Biochemist: How does a minibinder grip a surface where greasy and aromatic side chains lie among acids and amides? That is the problem posed by UPF0738 protein FZC83_13080 from Rossellomorea.

The target sequence is: MRKVIQFHQTSVENGVLVLHTEQDDLLEGVQAAGQIIADSDRFAFVYLAENAEEYVYLYLEEPIWQELKNVLESGMPVMARGSERTLELHQFQDELQYLVENIKGNGNYGDEMVAKVEAVFFH

The starting binder is: MKKKRKRKLRIHVSADGSGLPNLSEEQRSLLLQVFALLEELLGSGELPPDADKAKVQVSDDTSIVVYMFPNEKGEVKLNIVLTILEDQ

A model of the two together, with the target as the first chain:
């Protein structure tokens, strides 16, 4: 079973986009892998993190996509934060930019995913 | 200064190949190479059947990573990322 972290709240703090999670335990001992992929079934971008044994999947769902667009425009760094743990998500801008460009007009992701991505990132 | 540029080609498809949507010629060629590599790795035992990732360094400048995620219905989607370092 995949270990999934969801982020329902964001804030901008000192020029950094912070993704907040209540799933603090899952951030312990992980490193950012610097790769974003898609989950077209959940309409999510997925930033990959890993500990010594397995991936931890940072799910970036539609409600926060506008803030992610703002990151692409501003260049600000992105961090994932639990109560006492903070993880810098390196390569975030490049990976997200590559991914949304790949999804644009690309029926391989399904019409609904494409339409949702285009509405936020290309309109 | 004289840095190689990184280019990524991405394919997002069902693992069983059914209902493949529009693929460019380059994407189709990559997908065939990915299936051949996965078949070889499974046959050699280097890739366990329950792996969620397969990574292959094709050359000094080219690598492929395949992410294999079952959804809630048990259907597997592949996220295939080809990374190429190019001279510019």
């Amino acid at each position: 079973m995949r270990k999934v972290i969801q982020f329902h709240q964001t804030s901008v703090e000192n020029g950094v986009l912070v993704l907040h999670t209540e799933q603090d335990d899952l951030l312990e001992g992980v490193q950012a892998a610097g790769q974003i992929i898609a989950d077209s079934d959940r309409f999510a971008f997925v930033y990959l993190a890993e500990n010594a044994e397995e991936y931890v999947y940072l799910y970036l769902e539609e409600p926060i996509w506008q803030e992610l667009k703002n990151v692409l425009e501003s260049g600000m760094p992105v961090m994932a934060r639990g109560s006492e743990r903070t993880l810098e998500l390196h390569q975030f801008q490049d990976e997200l930019q590559y991914l949304v460009e790949n999804i644009k007009g690309n029926g391989n992701y399904g019409d609904e995913m494409v339409a949702k991505v285009e509405a936020v990132f290309f309109h | 200064m004289k840095k190689k540029r990184k280019r990524k080609l991405r394919i997002h498809v069902s693992a069983d190949g059914s209902g493949l949507p529009n693929l460019s010629e380059e994407q189709r060629s990559l997908l065939l190479q990915v299936f051949a590599l996965l078949e070889e790795l499974l046959g050699s035992g280097e890739l366990p059947p329950d792996a969620d990732k397969a990574k292959v360094q094709v050359s000094d400048d080219t690598s492929i990573v395949v992410y294999m995620f079952p959804n809630e219905k048990g259907e597997v989607k592949l996220n295939i990322v080809l990374t190429i370092l190019e001279d510019q």

Structural biologist: All the structures and binding outcomes here are computed predictions, not measurements.

Biochemist: Is the binder improved by H12A, in its first strand?

Structural biologist: It appears not; predicted binding worsens sharply. His12 hydrogen-bonds to target Ser40 and rests against target Tyr109. Alanine lacks both the ring and its polar atoms, and the variant has no reliable placement.

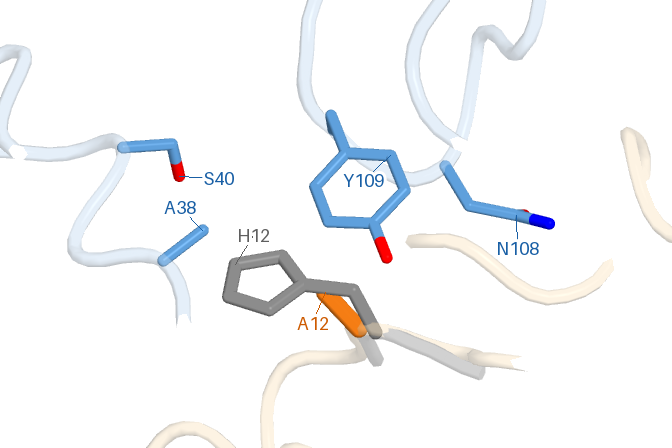
H12A, with the old side chain gray, the new one orange, and target Ser40 and Tyr109 blue. These views use one predicted model apiece and draw its polar contacts as dashes; the text follows the consensus of the predictions, so the two can differ.

Biochemist: True or false: H12Q weakens binding.

Structural biologist: True, the predicted loss is large. Glutamine can hydrogen-bond, yet no dependable complex emerges, suggesting that polarity alone cannot replace histidine.

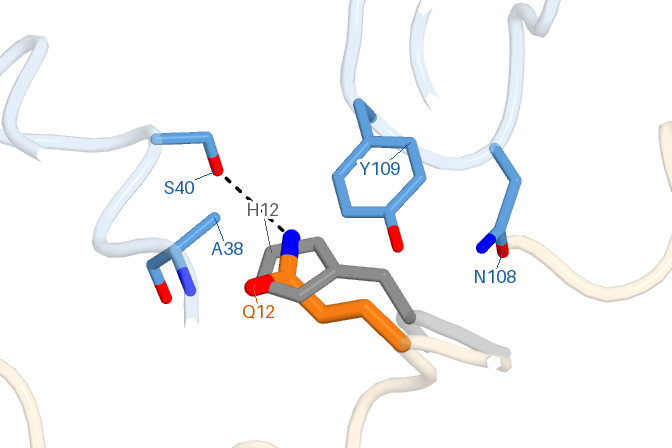
H12Q beside target Ser40 and Tyr109.

Biochemist: With R10D, on the same strand, would binding suffer?

Structural biologist: Yes, it is predicted to. Arg10 forms a salt bridge with target Glu95 and hydrogen-bonds to the target's Ile36 backbone. Aspartate loses both, though its backbone bonds to target Tyr98 and Asn102. Its charge may be unwelcome near Glu95.

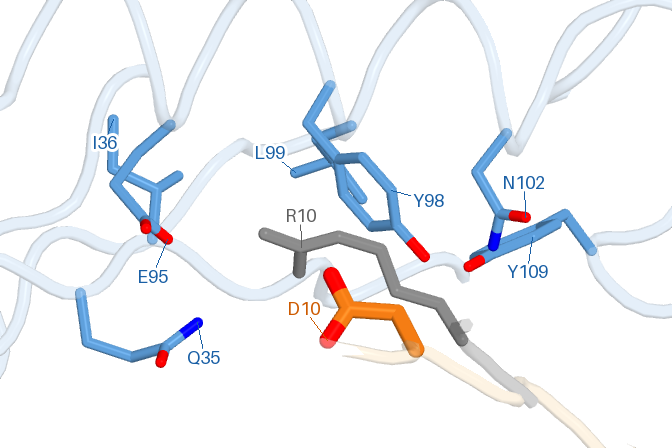
R10D with target Ile36, Glu95, Tyr98 and Asn102.

Biochemist: Is R10Y a favourable substitution?

Structural biologist: Neutral, by prediction. Tyrosine hydrogen-bonds to target Gln35 and Glu95 and lies against target Tyr98, Leu99 and Asn102, perhaps just offsetting the lost salt bridge.

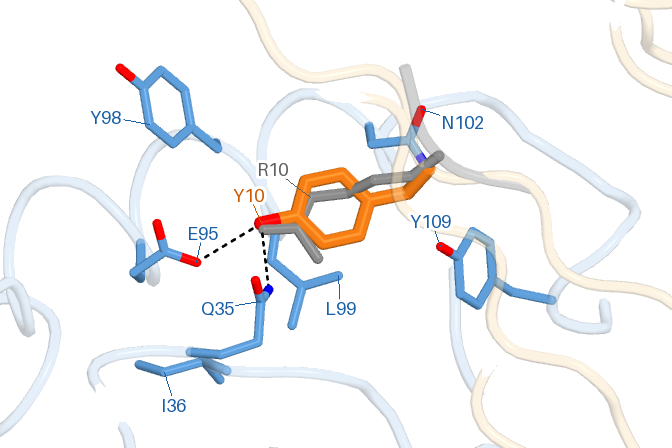
R10Y among target Gln35, Glu95, Tyr98 and Leu99.

Biochemist: Does H12N improve the binder?

Structural biologist: Apparently not; modelled binding is far weaker, with no trustworthy pose. Asparagine mimics one histidine nitrogen, but probably cannot cover target Tyr109 as a ring does.

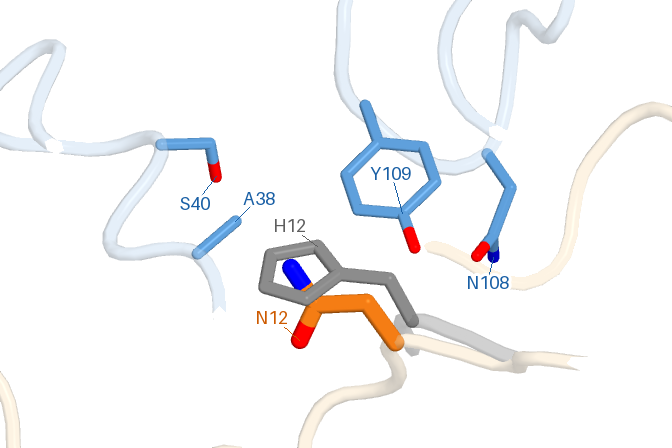
H12N near target Ser40 and Tyr109.

Biochemist: True or false: H12L with P21K makes a weaker binder.

Structural biologist: True, predicted binding falls, and the placement is uncertain. Leucine cannot keep the bond to target Ser40. Binder Pro21, in a loop, has no lasting target contact, but either substitution could contribute.

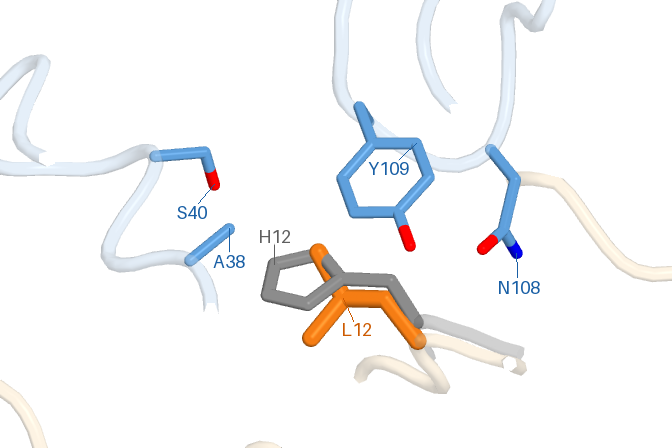
H12L beside target Ser40 and Tyr109.

Biochemist: Would binding suffer with R10G plus K53R?

Structural biologist: Yes, it is expected to. Glycine removes the side chain that pairs with target Glu95, while arginine replaces a second-strand lysine bonded to target Tyr55. The pose is unresolved, and the two effects cannot be separated.

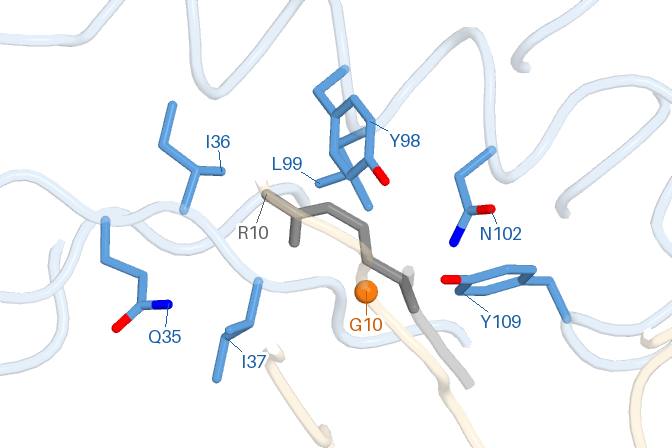
R10G with target Ile36, Tyr98 and Asn102.

Biochemist: Is H12I favourable?

Structural biologist: No, the prediction is unfavourable, without a convincing pose. Isoleucine offers bulk, but its side chain cannot hydrogen-bond to target Ser40.

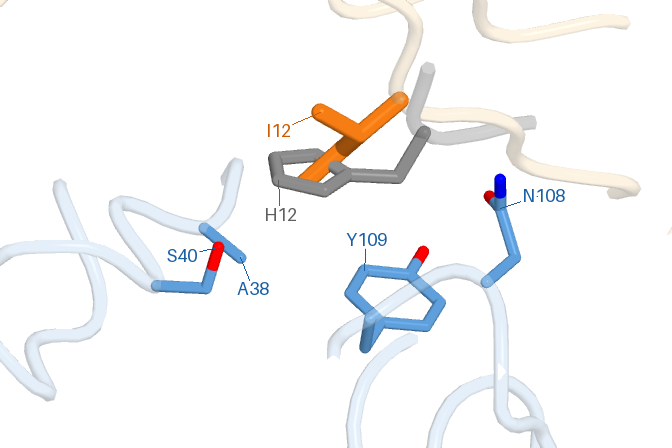
H12I near target Ser40 and Tyr109.

Biochemist: Is the binder improved by N71H, in its third strand?

Structural biologist: It appears not; computed binding worsens. Both residues touch and hydrogen-bond to target Asp41, while target Gln35 trades a bond with binder Lys8 for one with binder Tyr67. These contacts don't explain the decline.

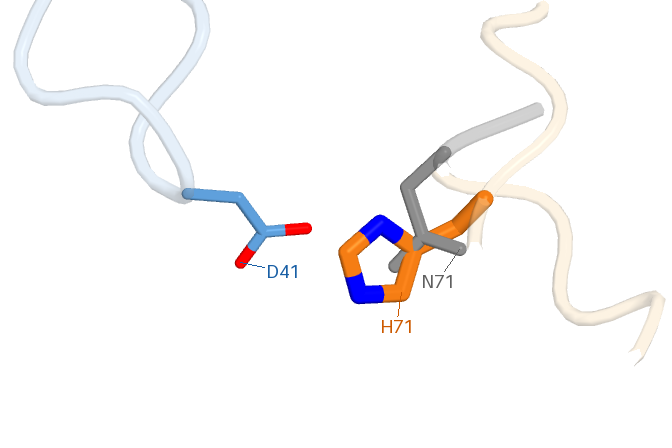
N71H beside target Asp41.

Biochemist: True or false: Y67L, also in that strand, weakens binding.

Structural biologist: True, and greatly, in the prediction. Tyr67 covers target Ile37, Leu48 and Tyr55. Leucine yields no reliable pose, suggesting that this hydrophobic patch prefers a flat ring.

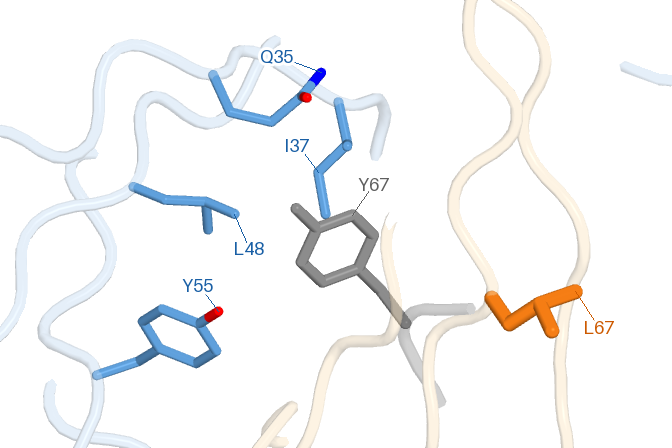
Y67L laid onto the earlier design's pose, with target Ile37, Leu48 and Tyr55.

Biochemist: Would binding suffer from K77Y, in the fourth strand?

Structural biologist: Yes, predicted binding suffers badly. Lys77 forms a salt bridge with target Asp41, which neutral tyrosine cannot reproduce. That loss, or the added bulk, may explain why no clear pose emerges.

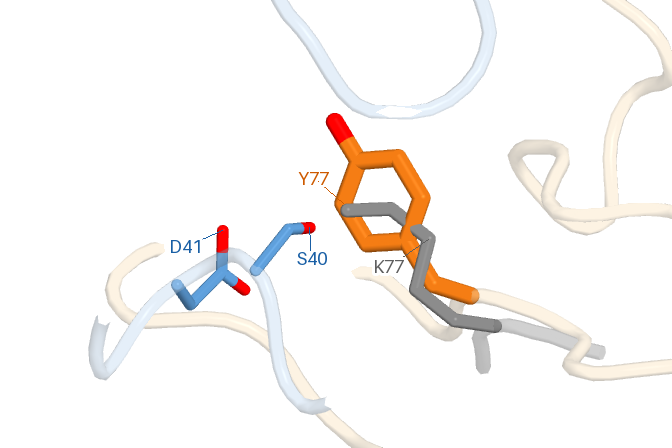
K77Y with target Ser40 and Asp41.

Biochemist: Is R10L a favourable change?

Structural biologist: Yes, the predicted gain is large, and this variant replaces the start as the running best. Leucine gives up the salt bridge but nestles against target Tyr98, its backbone bonding to target Tyr98 and Asn102. Binder Met68 adds a backbone bond to target Arg2. Aspartate makes the same local contacts and fares worse, so leucine's nonpolar character probably matters.

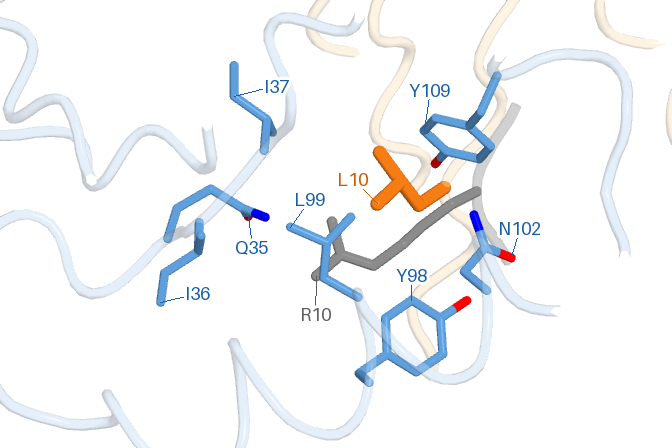
R10L among target Tyr98, Leu99 and Asn102.

Biochemist: Does adding K53A improve the binder?

Structural biologist: It appears so; predicted binding strengthens, and K53A is carried forward. In the R10L design, Lys53 only leans on target Tyr55. Alanine keeps that contact, perhaps without the cost of confining a long, charged chain. Binder His12 also gains a backbone bond to target Asn108.

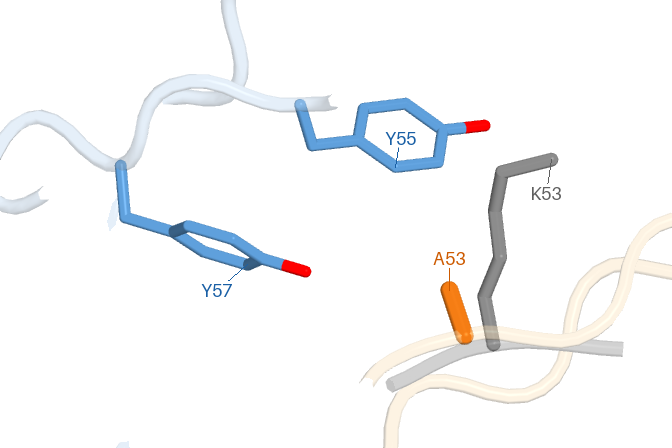
K53A beside target Tyr55 and Tyr57.

Biochemist: True or false: V81I, in the fourth strand, weakens binding.

Structural biologist: False; modelled binding barely shifts. Either side chain touches target Gln35, and the extra carbon finds no new partner. Valine stays.

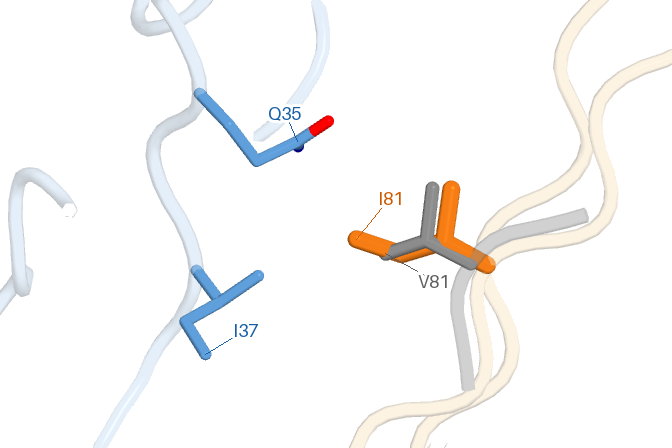
V81I with target Gln35 and Ile37.

Biochemist: Would binding suffer with the loop substitution N22D?

Structural biologist: No, it is predicted to hold steady. Asn22 hydrogen-bonds to target Asn108, which aspartate only grazes. Binder His12 also loses its bond to that residue, but binder Pro21 settles against it, possibly compensating. Asparagine stays.

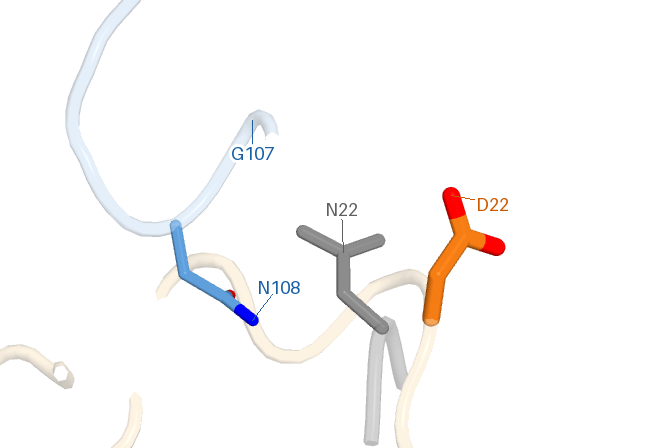
N22D near target Gly107 and Asn108.

Biochemist: Is L31V together with Y67H favourable?

Structural biologist: Yes, predicted binding improves, and both join the running best. His67 still covers target Ile37, Leu48 and Tyr55, and adds packing and a hydrogen bond with target Tyr57. Binder Asp52 trades its bond to Tyr57 for contact with target Arg2, and binder Val65 meets target Tyr55. Position 31, in the binder's helix, has no steady target contact either way, but this round isolates neither substitution.

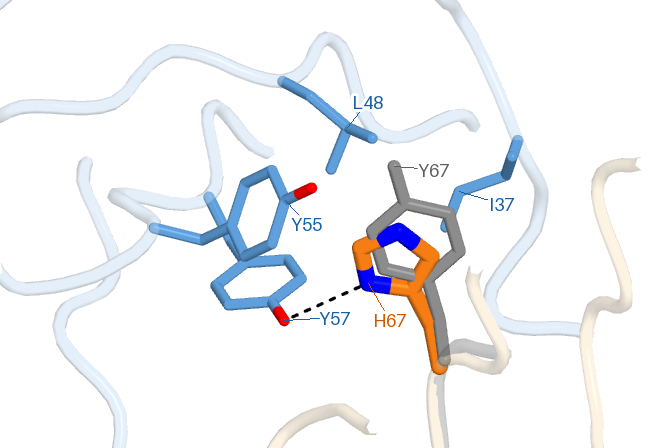
Y67H against target Ile37, Leu48, Tyr55 and Tyr57.

Biochemist: Is the binder improved by H12P with M68P?

Structural biologist: It appears not; computed binding is far worse. Pro12 touches target Asn108 and Tyr109 but loses the bond to target Ser40. Pro68 keeps the backbone bond to target Arg2, while binder Asp52 loses its salt bridge there. Prolines may also strain both strands, and neither can be blamed alone.

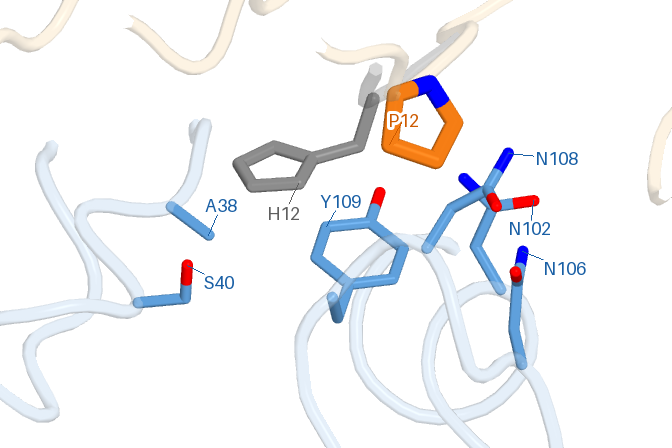
H12P with target Ser40, Asn108 and Tyr109.

Biochemist: True or false: V81I weakens the current running best.

Structural biologist: False; predicted binding hardly moves. Isoleucine now reaches target Ile37 as well as Gln35, with no evident benefit, so valine remains.

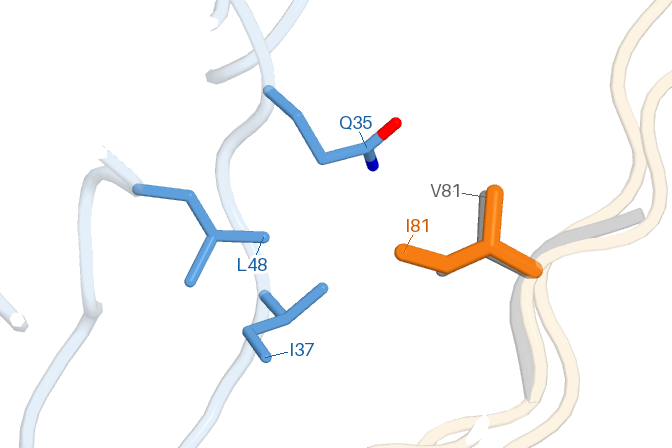
V81I near target Gln35, Ile37 and Leu48.

Biochemist: Which design ranks highest overall?

Structural biologist: The one carrying R10L, L31V, K53A and Y67H, which is predicted to bind far better than the start, with a confidently modelled interface.

Its sequence is: MKKKRKRKLLIHVSADGSGLPNLSEEQRSLVLQVFALLEELLGSGELPPDADAAKVQVSDDTSIVVHMFPNEKGEVKLNIVLTILEDQ

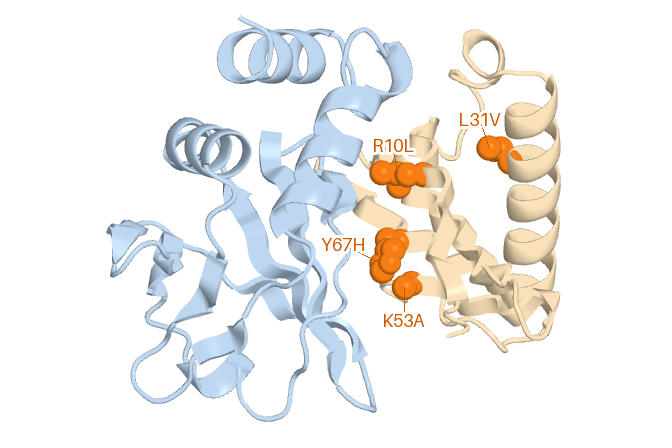
The final complex, with the target pale blue, the binder pale orange and side chains that differ from the start as orange spheres.

Biochemist: So what does this target want from a binder?

Structural biologist: The predictions favour nonpolar leucine at binder position 10, against target Tyr98, and histidine at 12, combining a hydrogen bond to target Ser40 with ring packing on target Tyr109. They favour small alanine at 53 and a ring at 67 over target Ile37, Leu48 and Tyr55; histidine there, tested only alongside Val31, also bonds to target Tyr57. Binder Asn71 and positively charged Lys77 are best kept facing target Asp41, while conservative changes at binder positions 22 and 81 matter little.

The predictions argue against replacing the binder's His12, placing an acid at 10, trading the ring at 67 for leucine or the charge at 77 for tyrosine, and putting prolines into the contacting strands.